User: The target is a YCII-related domain-containing protein from Caulobacter: MLYAILCYNDQDLVAGWTKAQDDAVMANLSVVHDRLYAEGKLGPAGRLGFTGSAKTLVKGQEPPVVMDGPYAETKEAMLGFYIIDCASMGEALDVARALGEANPTGAYEIRPLSLYLQGVAVGDQVPQAAE

The starting design is an 80-residue minibinder: MKLLESILLGEAKVDGNYYQVFGYKLQDDDGKIIYKLKISLPRKYDYDMKDVDSEEEAKKFVDEYLNEEDFKKLYEFMKR

Predicted structure:
């Protein structure tokens, strides 16, 4: 079964990390990532830019409205995500605990996927002419 | 440290490598404003972080990573 792990953290805290601090967090996370990969459990994952780089398209009027920034302002922002293949919510929580030991601030929101459209491998298929 | 502003300043593909440049405006615990640039390759964990304290440092950064159009964005970002 597929679960999303939505990664929330304090942007002031994360933006204040030195590169050495971020490298240490990433190294600790990579131990968990490598284990999940070896077990066939690691799906797509990514780190997002901070909310200042976001745009929000608000639907429901003609034409739709584009605003700068995130849809909702929150104390902690969503800064990353994982898609994982686990046997249960209990296993997904164990994965989240291991990730949290590697990156101890913020919170993880775990939700089962009710629909998964695999699509194609993206990023490697970005048209080079668009550069 | 407090994140006052962030922006995607520019994106480029150089020698087959796609990278992004983000600008951050930060305030330290003494209230001092600090500008940082993050130059990253989003397909792998590989980035550089630069402090930028002046227009001269911004121009040097443009010579290495950005074009003149993106320099205008960086300059306007720093003047906010």
């Amino acid at each position: 079964m597929l679960y999303a792990i939505l990664c929330y953290n304090d942007q002031d805290l994360v933006a204040g990390w030195t590169k050495a601090q971020d490298d240490a967090v990433m190294a600790n996370l990579s131990v968990v990532h490598d284990r999940l990969y070896a077990e066939g459990k690691l799906g797509p994952a990514g780190r997002l830019g901070f909310t200042g780089s976001a745009k929000t398209l608000v639907k429901g009027q003609e034409p739709p409205v584009v605003m700068d920034g995130p849809y909702a302002e929150t104390k902690e922002a969503m800064l990353g995500f994982y898609i994982i293949d686990c046997a249960s919510m209990g296993e997904a929580l164990d994965v989240a605990r291991a990730l949290g030991e590697a990156n101890p601030t913020g919170a993880y929101e775990i939700r089962p996927l009710s629909l998964y459209l695999q699509g194609v491998a993206v990023g490697d298929q970005v048209p080079q002419a668009a550069e | 440290m407090k994140l006052l502003e962030s922006i995607l300043l520019g994106e480029a593909k150089v020698d087959g490598n796609y990278y992004q440049v983000f600008g951050y405006k930060l305030q330290d615990d003494d209230g001092k404003i600090i500008y940082k640039l993050k130059i990253s390759l989003p397909r792998k964990y590989d980035y550089d972080m630069k402090d930028v304290d002046s227009e001269e440092e911004a121009k040097k950064f443009v010579d290495e990573y950005l074009n003149e159009e993106d320099f205008k964005k960086l300059y306007e970002f720093m003047k906010r």

How does it sit on the target?

Expert: Its strands form most of the contact surface. Binder L3, S6 and Y24 gather around target F50, while binder Y45 and Y47 hydrogen-bond to D22 on a target helix. All structures and outcomes here are computed predictions about the interface, not measurements. Each mutant is built on the best design so far, the incumbent, and compared with it.

User: What does R43Y do?

Expert: Binder R43, in a loop, lies against target G123 and hydrogen-bonds to its backbone. The mutant scores below the starting design and has no reliable placement. Tyrosine may lack the flexible reach that bond requires.

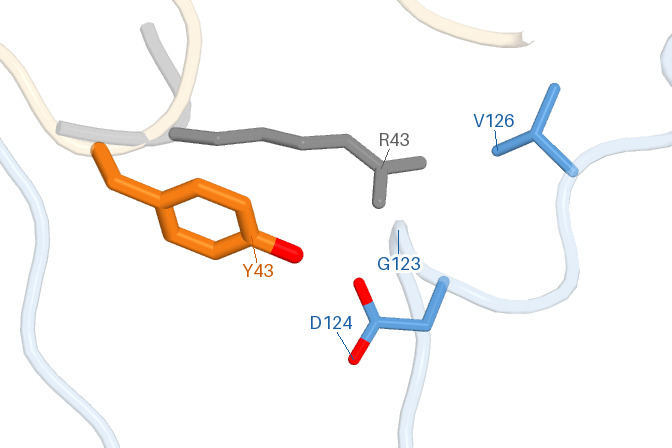
R43Y overlaid on the earlier pose near target G123, D124 and V126, with the old side chain gray, the new one orange and target residues blue. The close-ups each come from a single predicted structure, whose polar contacts are dashed; some don't hold up in repeat predictions, and the text doesn't count them.

User: What about Y24F?

Expert: Y24, on the binder's second strand, rests against target F50. The substitution is predicted to be damaging, leaving the pose uncertain. Phenylalanine keeps the ring, so the hydroxyl seems to matter, though the contacts do not show why.

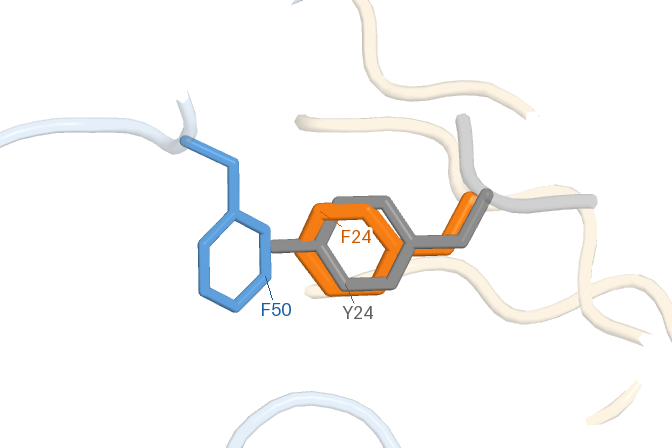
Y24F beside target F50.

User: And L8I, R43K and Y47I together?

Expert: Binder L8 grazes target S53, R43 meets target G123, and Y47 lies along target K19 and D22. This mutant scores far below the incumbent, with no dependable pose. Isoleucine cannot make Y47's hydrogen bond, which may contribute.

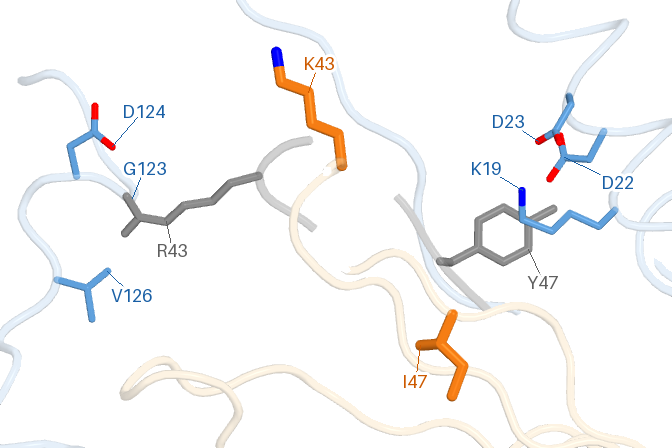
R43K and Y47I overlaid on the earlier pose, near target K19, D22 and G123.

User: How does L3V fare?

Expert: L3, on the binder's first strand, nestles among target Q11, A15 and F50, and its backbone bonds to target D12. Valine is predicted to be severely damaging. No clear arrangement emerges, perhaps because the shorter side chain cannot fill that space.

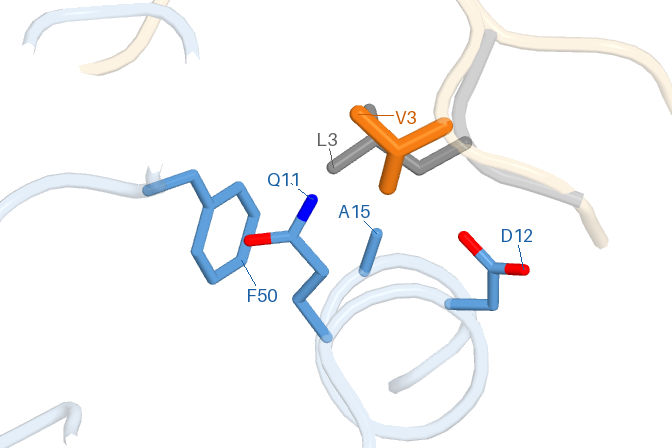
L3V among target Q11, D12, A15 and F50.

User: What happens with K38R?

Expert: K38, on the binder's third strand, sits near target R47, another positive charge. The mutant scores below the incumbent and cannot be placed reliably. Arginine plausibly keeps the repulsion while adding bulk.

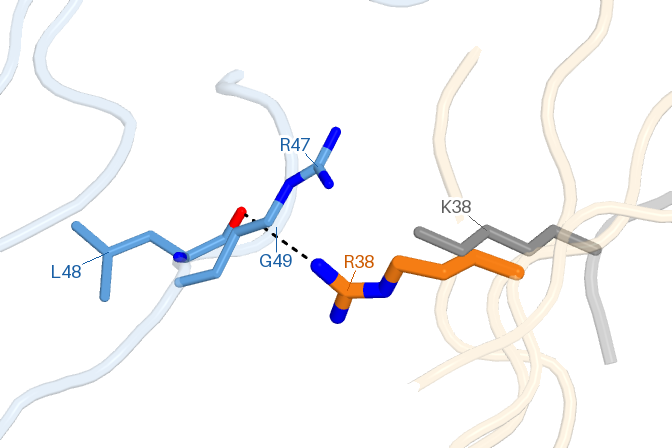
K38R near target R47, L48 and G49.

User: What about S6V, F22N and Y24F?

Expert: Binder S6 and Y24 touch target F50, and F22 touches target G49. The combination is predicted to be very damaging, with the pose unresolved. Y24F is unfavorable alone, and the others may further disturb the fit around this target loop.

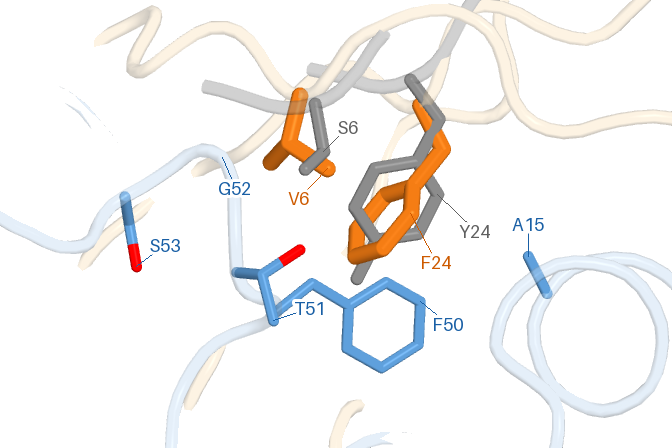
S6V and Y24F around target F50, T51, G52 and S53.

User: And L3F, Y24L and Y45R?

Expert: Binder L3 and Y24 share target F50, while Y45 reaches target D22 and M26. The mutant scores far below the incumbent and finds no convincing position. Reshaping both patches could spoil their fit, but the effects cannot be separated.

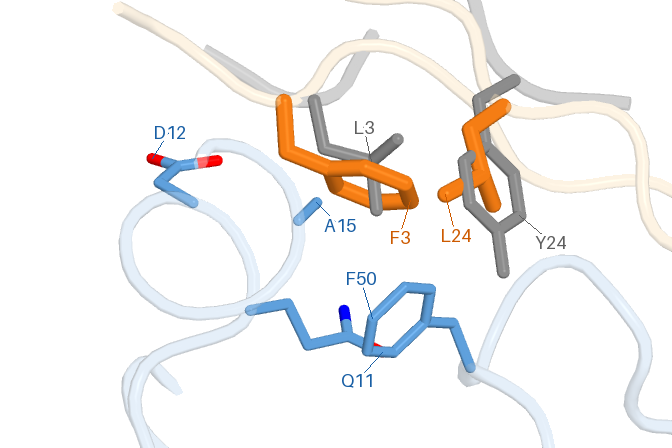
L3F and Y24L near target Q11, D12, A15 and F50.

User: What do M1W, L26Y and Y47K do?

Expert: Binder M1 touches target G16, L26 touches target A15, and Y47 meets target K19 and D22. Together they are predicted to be highly damaging. The placement is uncertain; larger rings may crowd the target helix, and lysine may repel target K19.

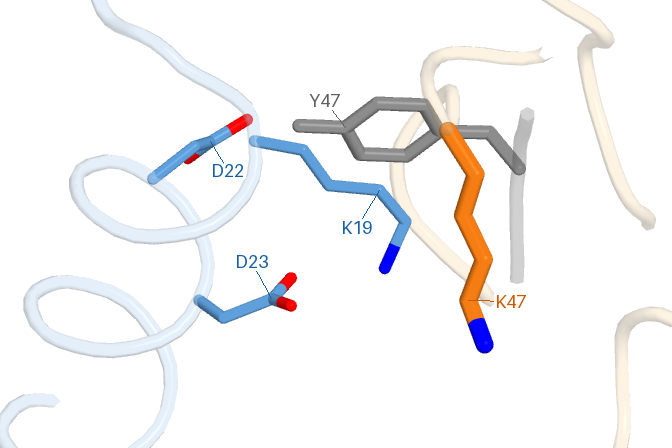
Y47K overlaid on the earlier pose, near target K19, D22 and D23.

User: What about E64K?

Expert: E64, in the binder's first helix, has no lasting contact with the target. The mutant scores above the starting design and becomes the incumbent. K64 has no steady contact either, but the pose shifts: binder K36 now hydrogen-bonds to the backbones of target A15 and W17, and binder Y47 to target D23. The charge reversal presumably acts indirectly.

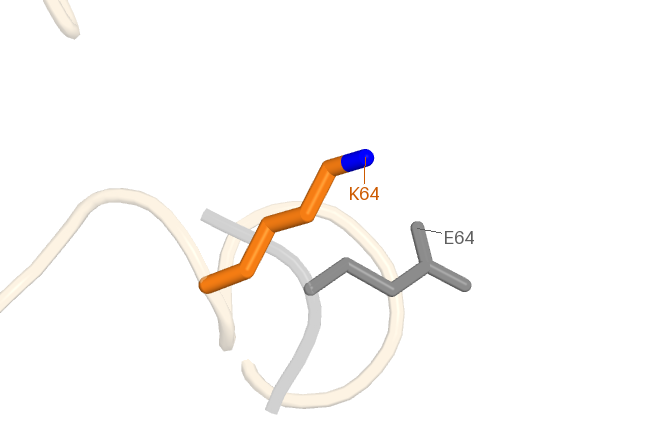
E64K with the old binder overlaid on the new pose and no target residue near enough to draw.

User: And K36R, R43Y and D70E?

Expert: Binder K36 makes those backbone bonds, R43 touches target G123, and D70, in the second helix, has no steady target partner. The mutant scores far below the incumbent, without a trustworthy pose. R43Y is a suspect, given its earlier result alone.

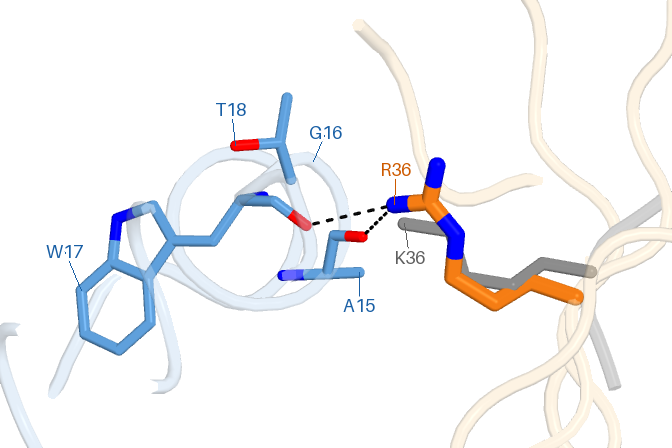
K36R beside target A15, G16, W17 and T18.

User: How does L26N fare?

Expert: L26, on the binder's second strand, leans on target A15. Asparagine is predicted to be strongly damaging, and the complex is poorly defined. A polar amide probably suits alanine's methyl group less well, and may also weaken the strand.

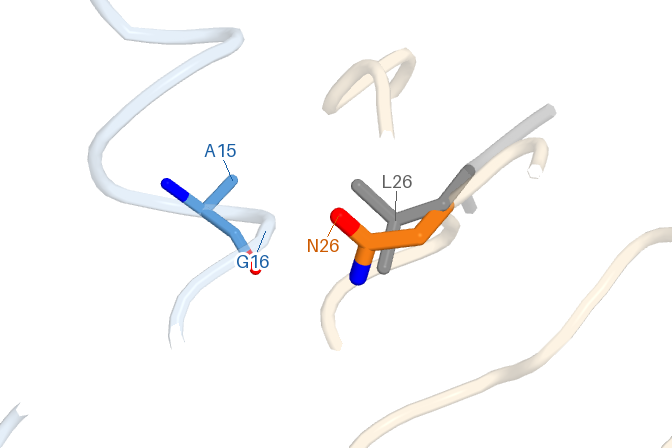
L26N overlaid on the earlier pose, near target A15 and G16.

User: What about Q27E, K36R and N67S?

Expert: Binder Q27 and N67 have no steady target contacts, while K36 bonds to target A15 and W17. The set is predicted to be advantageous and is carried forward. R36 keeps only the A15 backbone bond. Binder Y45 now presses against target D22 and hydrogen-bonds to it and to the backbone of target D23. Meanwhile, binder L26 leaves target A15, M49 leaves target K19, and Y47 loses its bond to target D23. The closer fit of Y45 may outweigh these losses, though no single substitution can take the credit.

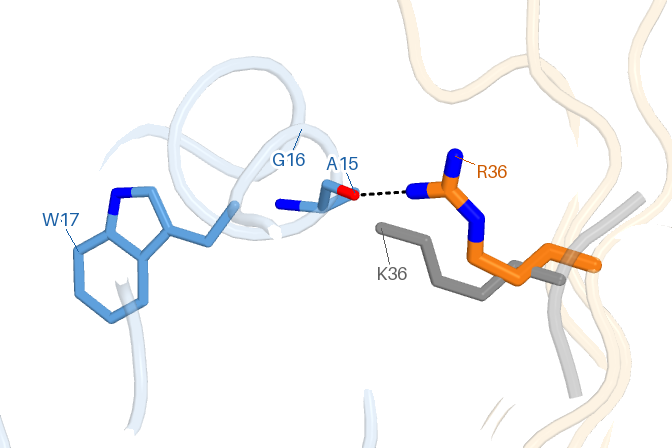
K36R beside target A15, G16 and W17.

User: What does L3K do?

Expert: Binder L3 still sits among target Q11, A15 and F50. The mutant scores far below the incumbent, with no settled placement. Burying a charge in this largely nonpolar spot is probably costly, and the valine result suggests that shape matters too.

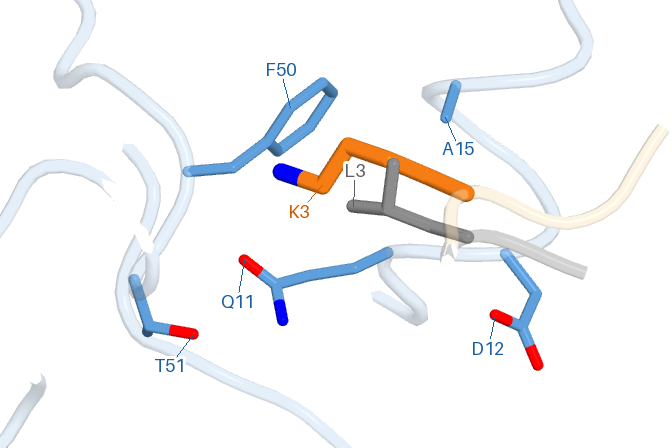
L3K overlaid on the earlier pose, near target Q11, D12, A15 and F50.

User: And Y24V?

Expert: The ring of binder Y24 lies against target F50. Valine is predicted to be very damaging. It still touches F50, and binder L26, R36 and M49 pick up target A15, W17 and T18, respectively. However, binder Y45 loses target D22 and the D23 backbone. The smaller residue may let the binder settle differently; since phenylalanine also scores lower, both ring and hydroxyl may count.

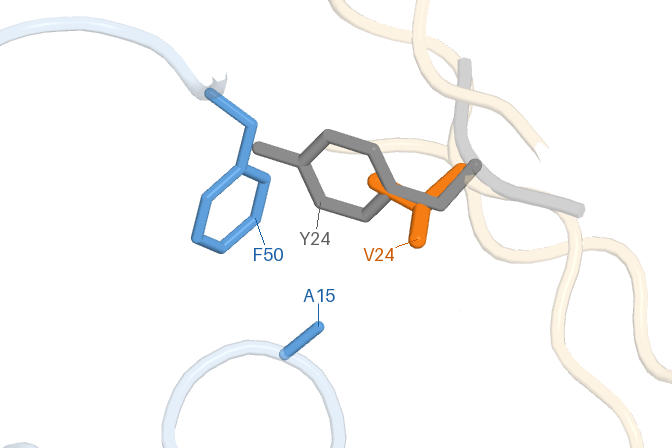
Y24V near target A15 and F50.

User: What happens with L3F, S6D and G16E?

Expert: Binder L3 and S6 touch target F50, and S6 also bonds to the backbone of target G52. The binder's own G16, in a loop, has no steady contact. This mutant scores far below the incumbent, and its pose is unclear. Phenylalanine may be too bulky, and aspartate cannot donate a hydrogen bond as serine can.

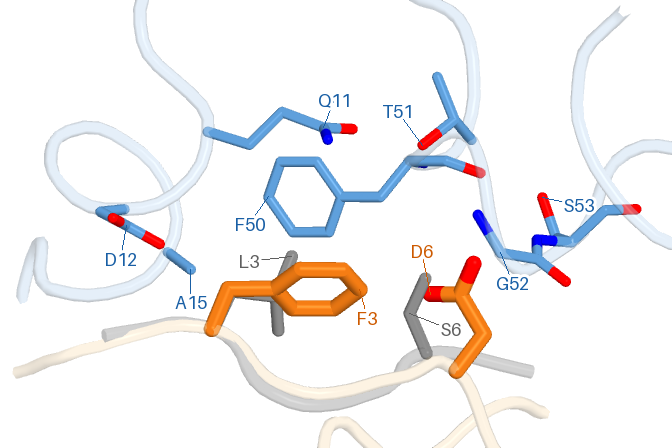
L3F and S6D overlaid on the earlier pose, near target Q11, A15, F50 and G52.

User: What about E27Q, R36K and K64E?

Expert: Of these binder residues, only R36 steadily contacts the target, at the A15 backbone. These reversions are predicted to be strongly damaging. K36 bonds to target A15 and W17, binder L26 regains A15, and R43 meets target D124, but binder Y45 loses its packing against target D22 and its bonds to target D23. Again, contacts near A15 seem a poor trade for those of Y45.

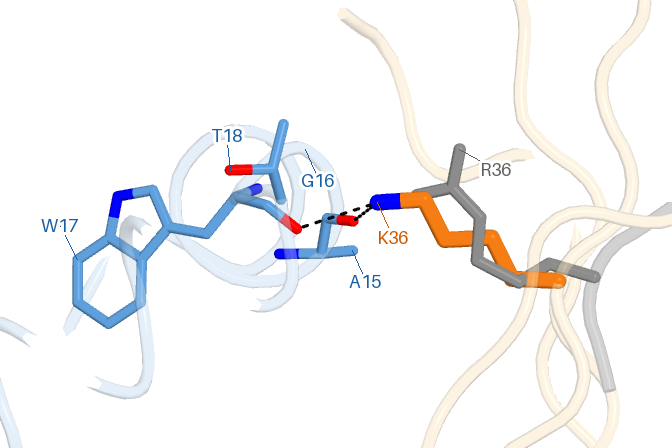
R36K beside target A15, G16, W17 and T18.

User: And R36Q, R43G and M49I?

Expert: Binder R36 bonds to target A15, R43 rests on target G123, and M49 brushes target W17 and K19. The mutant scores far below the incumbent and lacks a reliable pose. Glutamine may fall short of the backbone, and glycine may loosen the loop, but neither effect is isolated.

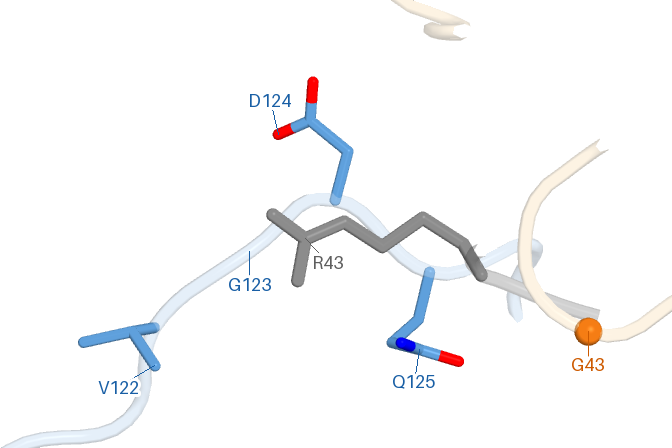
R43G near target V122, G123, D124 and Q125.

User: Which design is best overall?

Expert: The incumbent carrying Q27E, K36R, E64K and N67S scores far above the start, with a confidently predicted interface. Its sequence is: MKLLESILLGEAKVDGNYYQVFGYKLEDDDGKIIYRLKISLPRKYDYDMKDVDSEEEAKKFVDKYLSEEDFKKLYEFMKR

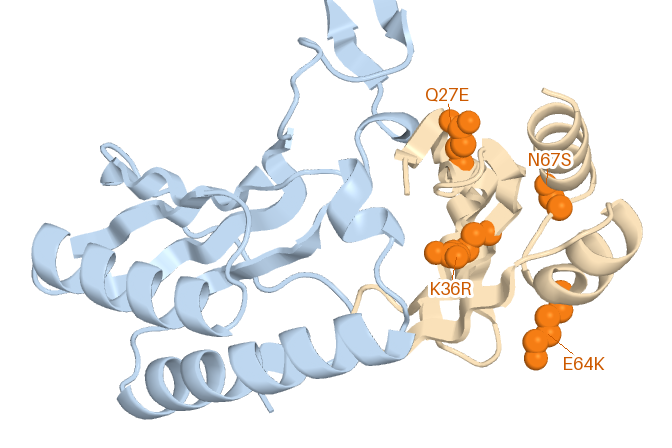
The whole final complex, with the target pale blue, the binder pale orange and side chains that differ from the start as orange spheres.

User: What does this target want from a binder?

Expert: The predictions favor two anchoring patches. Around target F50, they favor a well-fitted leucine at binder position 3, tyrosine at 24 and, less certainly, a small hydrogen-bonding serine at 6. Along the target helix bearing K19, D22, D23 and M26, they favor tyrosines at binder positions 45 and 47, combining ring packing with hydrogen bonds. Binder R36 and R43 provide support at target A15 and G123, and K64 appears to help indirectly.

They disfavor shortening or charging binder L3, replacing Y24 even with phenylalanine, putting asparagine at 26 or tyrosine at 43, and placing arginine at 38 beside target R47. Designs also tend to score lower when they gain contacts near target A15 while loosening binder Y45 from target D22 and D23.